Side-chain chemistry at the interface of a minibinder and CutA

A protein surface that mixes hydrophobic side chains, positive charges and exposed backbone asks a partner to cover the nonpolar parts without stranding polar groups away from water. The site considered here, on the divalent-cation tolerance protein CutA from a Flavobacteriales bacterium, poses this problem to a helical minibinder of 84 residues. All structures are computed rather than measured, and each change in binding reflects how a structure prediction model rates that variant's interface.

The target sequence is: MIHITFQTRTEEAAEKLAGHLMEKHLLLFPTIDTDHEELTWAGGAIERNRQLLLQGMSKALLYRELESEAYALLGEDLVRMHAVPVVSMDPHAQQVLLEQTAKV

The starting binder sequence is: SKNLQAIYILDQIYAALYFIGNYEAADELAKAMRNFIDAPEGKEKNNAIDELINVLRAIISDPRASPKTKKLAEELIALLRSMQ

Structure prediction before any mutation:
Amino acid sequence: MIHITFQTRTEEAAEKLAGHLMEKHLLLFPTIDTDHEELTWAGGAIERNRQLLLQGMSKALLYRELESEAYALLGEDLVRMHAVPVVSMDPHAQQVLLEQTAKV
Amino acid sequence: SKNLQAIYILDQIYAALYFIGNYEAADELAKAMRNFIDAPEGKEKNNAIDELINVLRAIISDPRASPKTKKLAEELIALLRSMQ
């Protein structure tokens, strides 16, 4: 199981991606964090850039499809994405994820 | 179900291989699992199980795989054999 994060340029892009991935059963428990700021180094100073985080859970087996779908839908509106392995999960949540995410 | 349990164990192995950069082994494992899930019951399902077991044995023999990953692969082999 993975916890996956998509950083988008706009809230509209995050919502569009969430809707697309839920419809295809690729992402479960989606959340959007609108208070995320990325720090960049530009011209010898820190710049603060507001970005949107779409986060959710899926199977690791679906990561490549998640990546392909996200970039195909959003292109440049997707800043970056990453996933982390979930080392443990309660049995009920595990079963829901296995049952409700797309067939590999 | 035994299929869901197999997918769960395999998903942990896949994550371990993928995130250490062994993409070839991860891709082989995913392909073998898709073939197993899609195979019709009977001879084709048993053949798909045998192929998946062969991929898992290769992971067990790979010095790049962690002891935990190898243990998960052994557990999955035992589960798959119980389905034949």

In the binder's first helix, L4 rests against target L98 and E99, while Y8 lies against target M1, Q94 and L98 and hydrogen bonds to Q94. Binder L10, D11 and Y14 gather around target L61, and binder Y18 and F19 meet target R64 and P85, respectively. From the second helix, D27 forms a salt bridge with target R64, R34 contacts target V104, and I37 and D38 engage target K103.

The first trial swaps R34K in the binder's second helix and is computed to be neutral relative to the starting design. Lysine lies against target V104 as arginine does, presumably because both carry their charge on a flexible hydrocarbon stem. The swap is not kept.

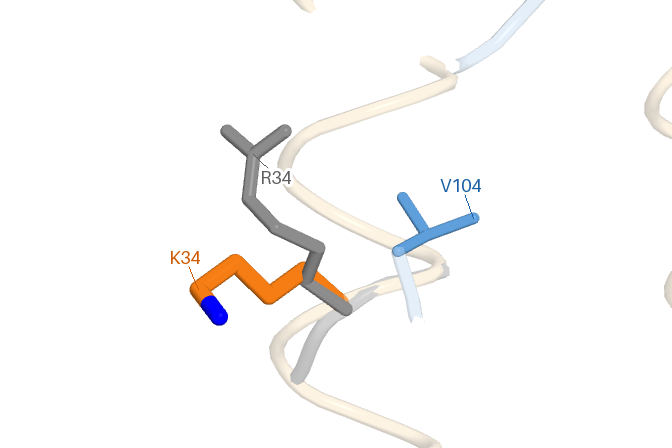
R34K beside target V104, with the old side chain in gray, the new one in orange and the target in blue. Only one of the repeated predictions is pictured each time, with dashes for its possible hydrogen bonds; some don't hold up in repeat predictions, and the text doesn't count them.

A30V, one turn earlier in that helix, makes no appreciable computed difference. Alanine grazes target L61, and valine grazes both L61 and V104, while binder M33 gains contact with the same pair. This added nonpolar contact is apparently too little to matter, and the starting design stays.

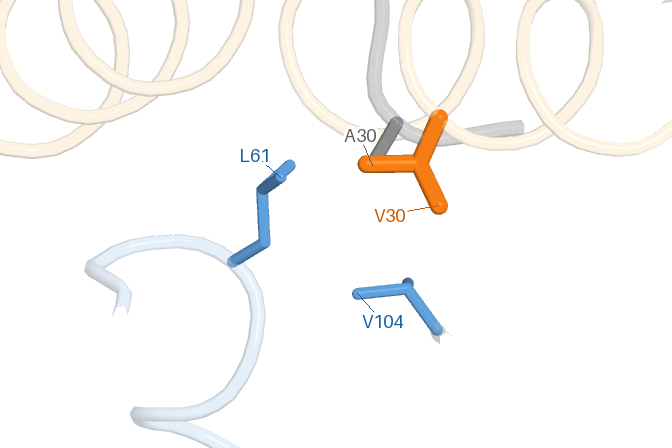
A30V with target L61 and V104.

The third trial combines A30F with I37T and is computed to be favorable. F30 settles against target L61 and V104, and binder M33 also meets V104. Position 37 gives up its contact with target K103, and the threonine only brushes V104. A ring spanning two hydrophobic side chains is a plausible source of the gain, but neither swap is tested alone. Both are carried forward in the best design so far.

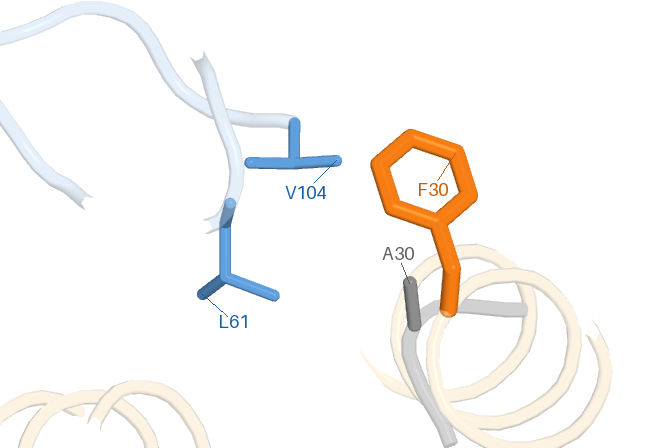
A30F with target L61 and V104.

On this background, R34F is computed to be strongly unfavorable. Arginine rests against target V104, whereas the variant cannot be placed on the target with confidence. A rigid, uncharged ring may suit this spot less well than a flexible cation, though there are no reliable new contacts to show why.

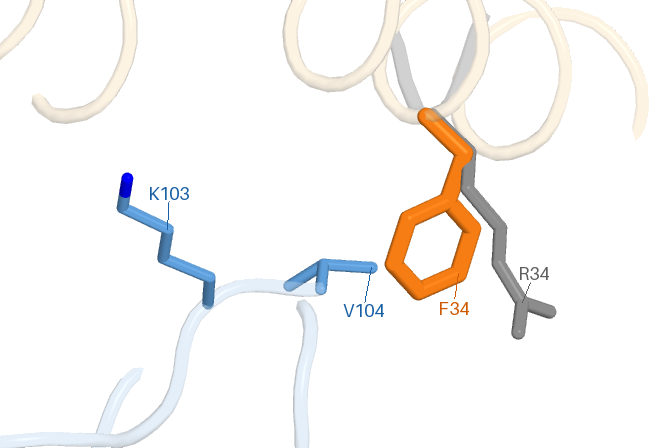
R34F overlaid on the earlier design's pose, near target K103 and V104.

Pairing R34F with D38Q gives an unfavorable computed result, and neither swap is kept. Here F34 does lie against target V104. Binder D38 has no stable contact in the best design so far, and Q38 only skims V104. The loss is smaller than with R34F alone, suggesting that D38Q softens the penalty, although the contacts do not explain how.

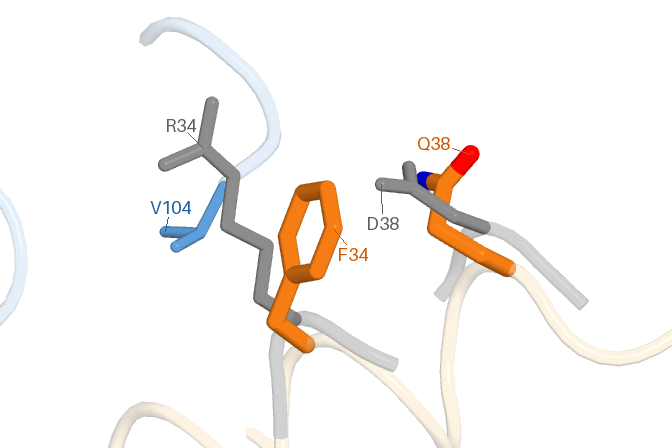
R34F and D38Q beside target V104.

D11E in the first helix, together with R34W in the second, is computed to be highly unfavorable. Binder D11 hydrogen bonds to the backbone of target M1, A60 and L61 and sits against K59, A60 and L61, while R34 contacts target V104. The variant has no dependable pose, and this trial alone cannot divide the loss between the swaps.

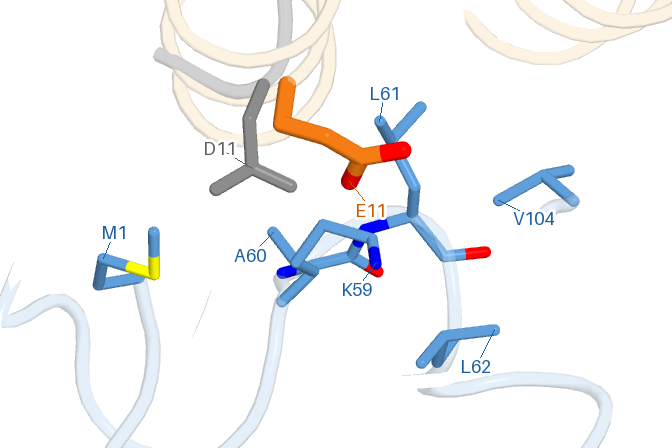
D11E overlaid on the earlier design's pose, with target M1, K59, A60, L61, L62 and V104.

The seventh trial returns to R34K, now alongside F30 and T37, and the computed effect is negligible. Lysine hydrogen bonds to the backbone of target V104, where arginine lies against that residue. The exchange appears to be an even one, and arginine stays.

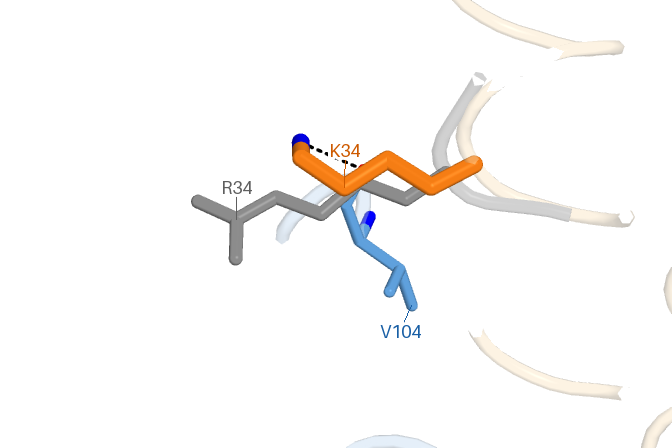
R34K next to target V104.

Made alone, D11E is computed to be strongly unfavorable. The aspartate's hydrogen bonds to the backbone of target M1, A60 and L61 give way to a complex that cannot be modelled confidently. Glutamate keeps the charge and adds only a methylene, so the position probably depends on exactly where the carboxylate sits. This swap would also suffice to explain the large loss seen when it accompanies R34W.

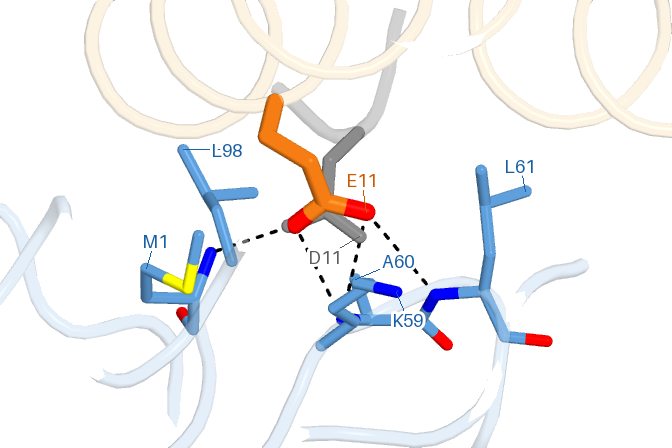
D11E among target M1, K59, A60, L61 and L98.

K70R, in the binder's fourth helix, leaves predicted binding about the same. Neither residue holds a contact with the target, and the positive charge is conserved. Lysine is retained.

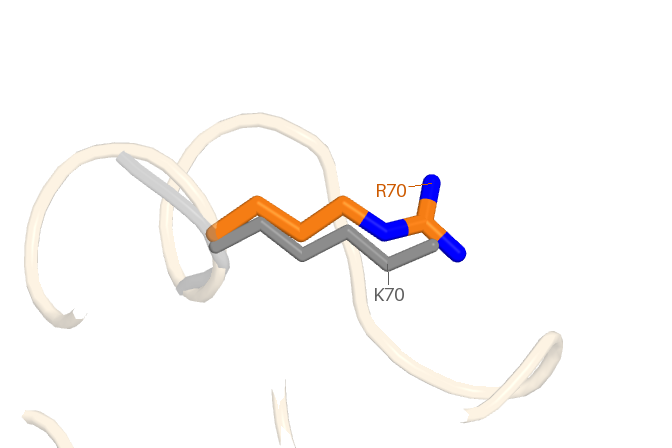
K70R, with no target residue near enough to be drawn.

The tenth trial, F30I, is computed to be neutral. Isoleucine meets target L61 and V104 just as phenylalanine does, and binder D38 regains a salt bridge to target K103. An aromatic ring therefore seems dispensable when another hydrophobic side chain reaches both residues, though the salt bridge could mask a small cost. F30 remains.

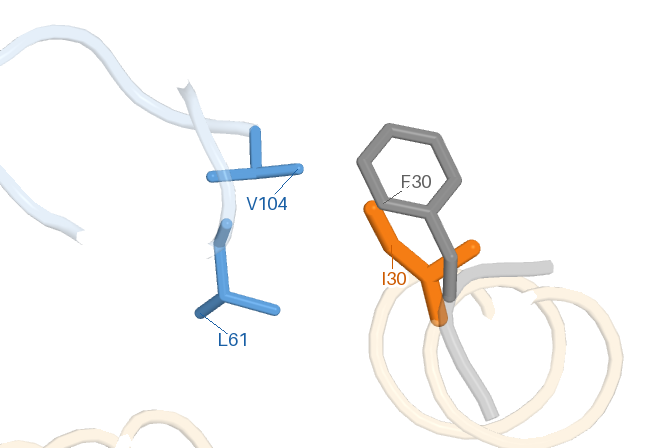
F30I with target L61 and V104.

When D11V accompanies F30I, the computed outcome is sharply unfavorable. No trustworthy pose remains to compare with the backbone hydrogen bonds of D11 or the nonpolar contacts of F30. Since F30I alone is tolerated, the likely cause is valine, whose side chain cannot accept a hydrogen bond.

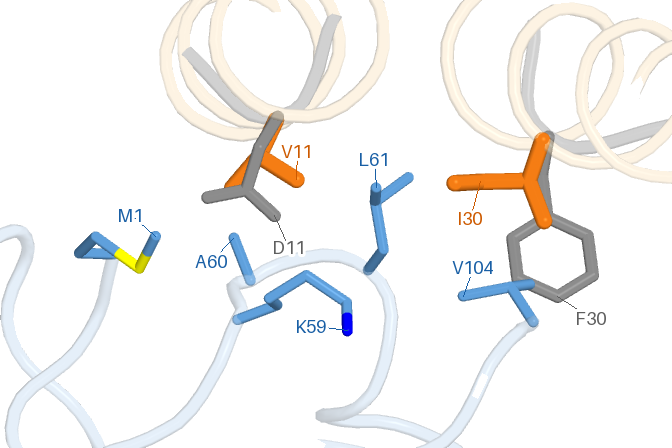
D11V and F30I overlaid on the earlier design's pose, with target M1, K59, A60, L61 and V104.

The single swap D11I is computed to be very unfavorable, and the binder's placement becomes uncertain. Isoleucine might look compatible with the side chains of target A60 and L61, but aspartate also bonds to their backbone. Covering those polar groups with hydrocarbon would probably remove their water without supplying a new partner.

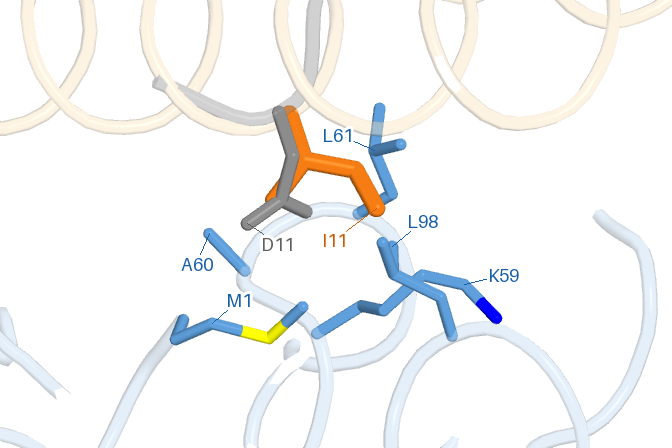
D11I overlaid on the earlier design's pose, with target M1, K59, A60, L61 and L98.

G42D, in a binder loop, is computed to have little effect and is not adopted. Neither glycine nor aspartate makes lasting contact with the target, and the loop seems to accommodate the added charge.

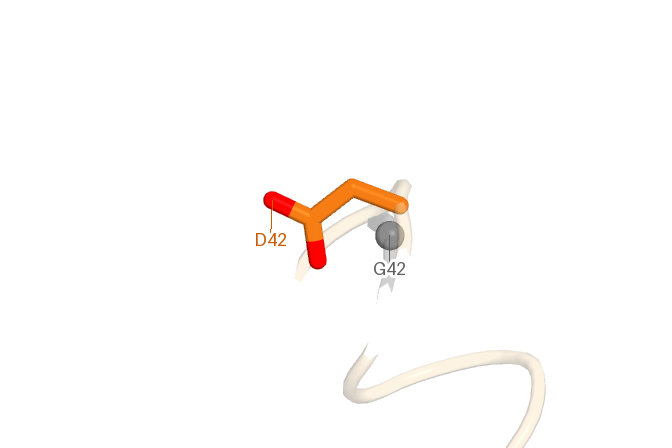
G42D, with no target residue close enough to show.

The fourteenth trial makes the swap L10G in the first helix and is computed to be strongly favorable. Leucine rests on target L61, whereas glycine has no stable target contact, and binder M33 also loses its contact with target V104. These losses do not explain the gain. One possibility is that removing bulk beside binder D11 lets the helix seat more comfortably, despite glycine's usual cost to helix stability. G10 joins F30 and T37 in the best design so far.

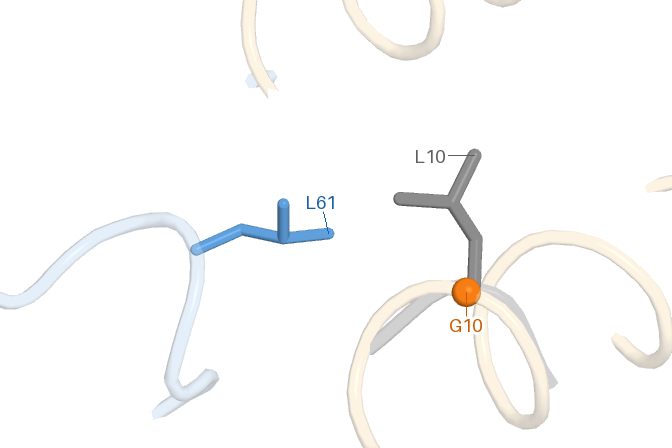
L10G beside target L61.

With G10 in place, R34K is computed to be neutral. Arginine and lysine each lie against target V104 and hydrogen bond to its backbone, which fits their equivalence in the earlier backgrounds. R34 is kept.

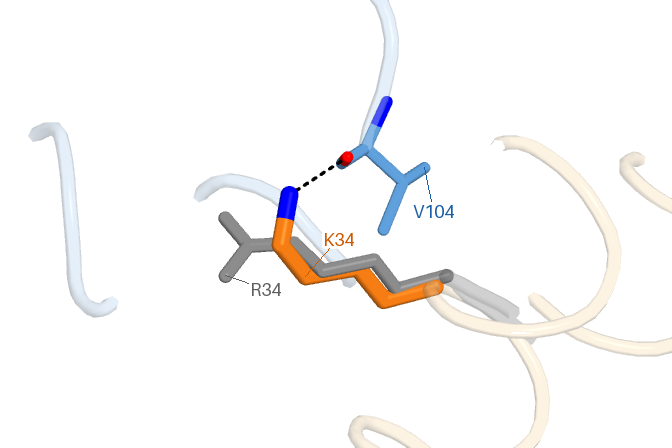
R34K and target V104.

For D11W, the computed result is severely unfavorable. The compact carboxylate that bonds to the backbone of target M1, A60 and L61 becomes a bulky indole, and no reliable pose emerges. Tryptophan presumably has neither the size nor the hydrogen bond acceptors to stand in for aspartate.

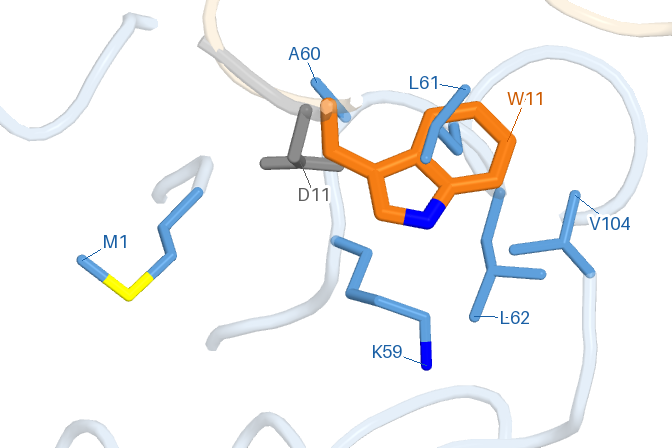
D11W overlaid on the earlier design's pose, with target M1, K59, A60, L61, L62 and V104.

I20G, in the first helix, is computed to be favorable and is carried forward. Neither residue is in steady contact with the target, so the contacts offer no direct explanation. Glycine may alter how this part of the helix presents the neighboring binder residues Y18 and F19, but that is conjecture.

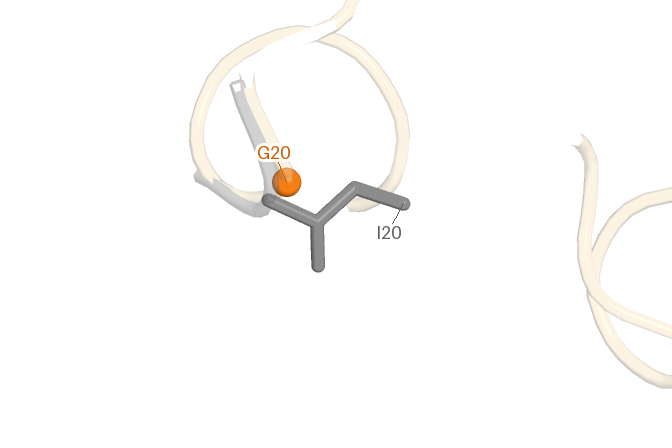
I20G, with no target residue within drawing distance.

The best design overall carries L10G, I20G, A30F and I37T. Its predicted binding is far more favorable than that of the start, and its interface is modelled with confidence.

Its sequence is: SKNLQAIYIGDQIYAALYFGGNYEAADELFKAMRNFTDAPEGKEKNNAIDELINVLRAIISDPRASPKTKKLAEELIALLRSMQ

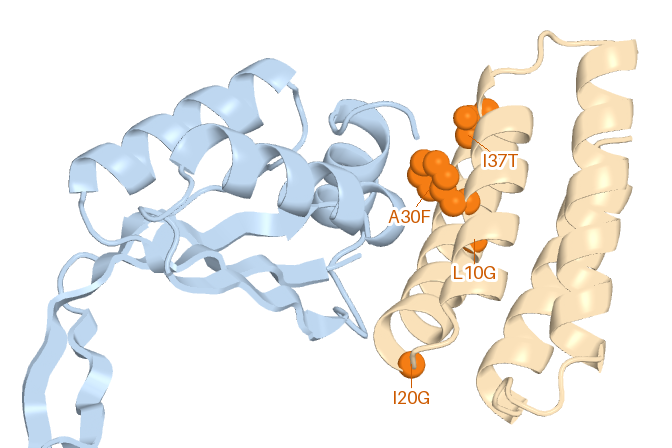
The whole final complex, with the target in pale blue, the binder in pale orange and the side chains that differ from the start as orange spheres.

The predictions favor, above all, an aspartate at binder position 11, facing the backbone of target M1, A60 and L61. Around it, Y14, F30 and M33 cover target L61, and F30 also reaches target V104. Phenylalanine and isoleucine serve about equally at position 30, although the gain over alanine is seen only with F30 and T37 together. Position 34, beside target V104, is best served among the residues tried by a flexible cation, either arginine or lysine.

The rest of the modelled interface rests on positions that are not varied. Binder L4 and Y8 lie along the target helix bearing Q94, L98 and E99, Y18 meets target Y63 and R64, and D27 pairs with R64. Binder F19 now sits against target I2, Y63 and A83 instead of P85. The predictions argue against a longer or hydrophobic side chain at position 11 and against phenylalanine at 34. They also prefer glycine to the original bulky residues at 10 and 20, so on this target hydrophobic bulk appears to help only where it fits around a precisely placed polar anchor.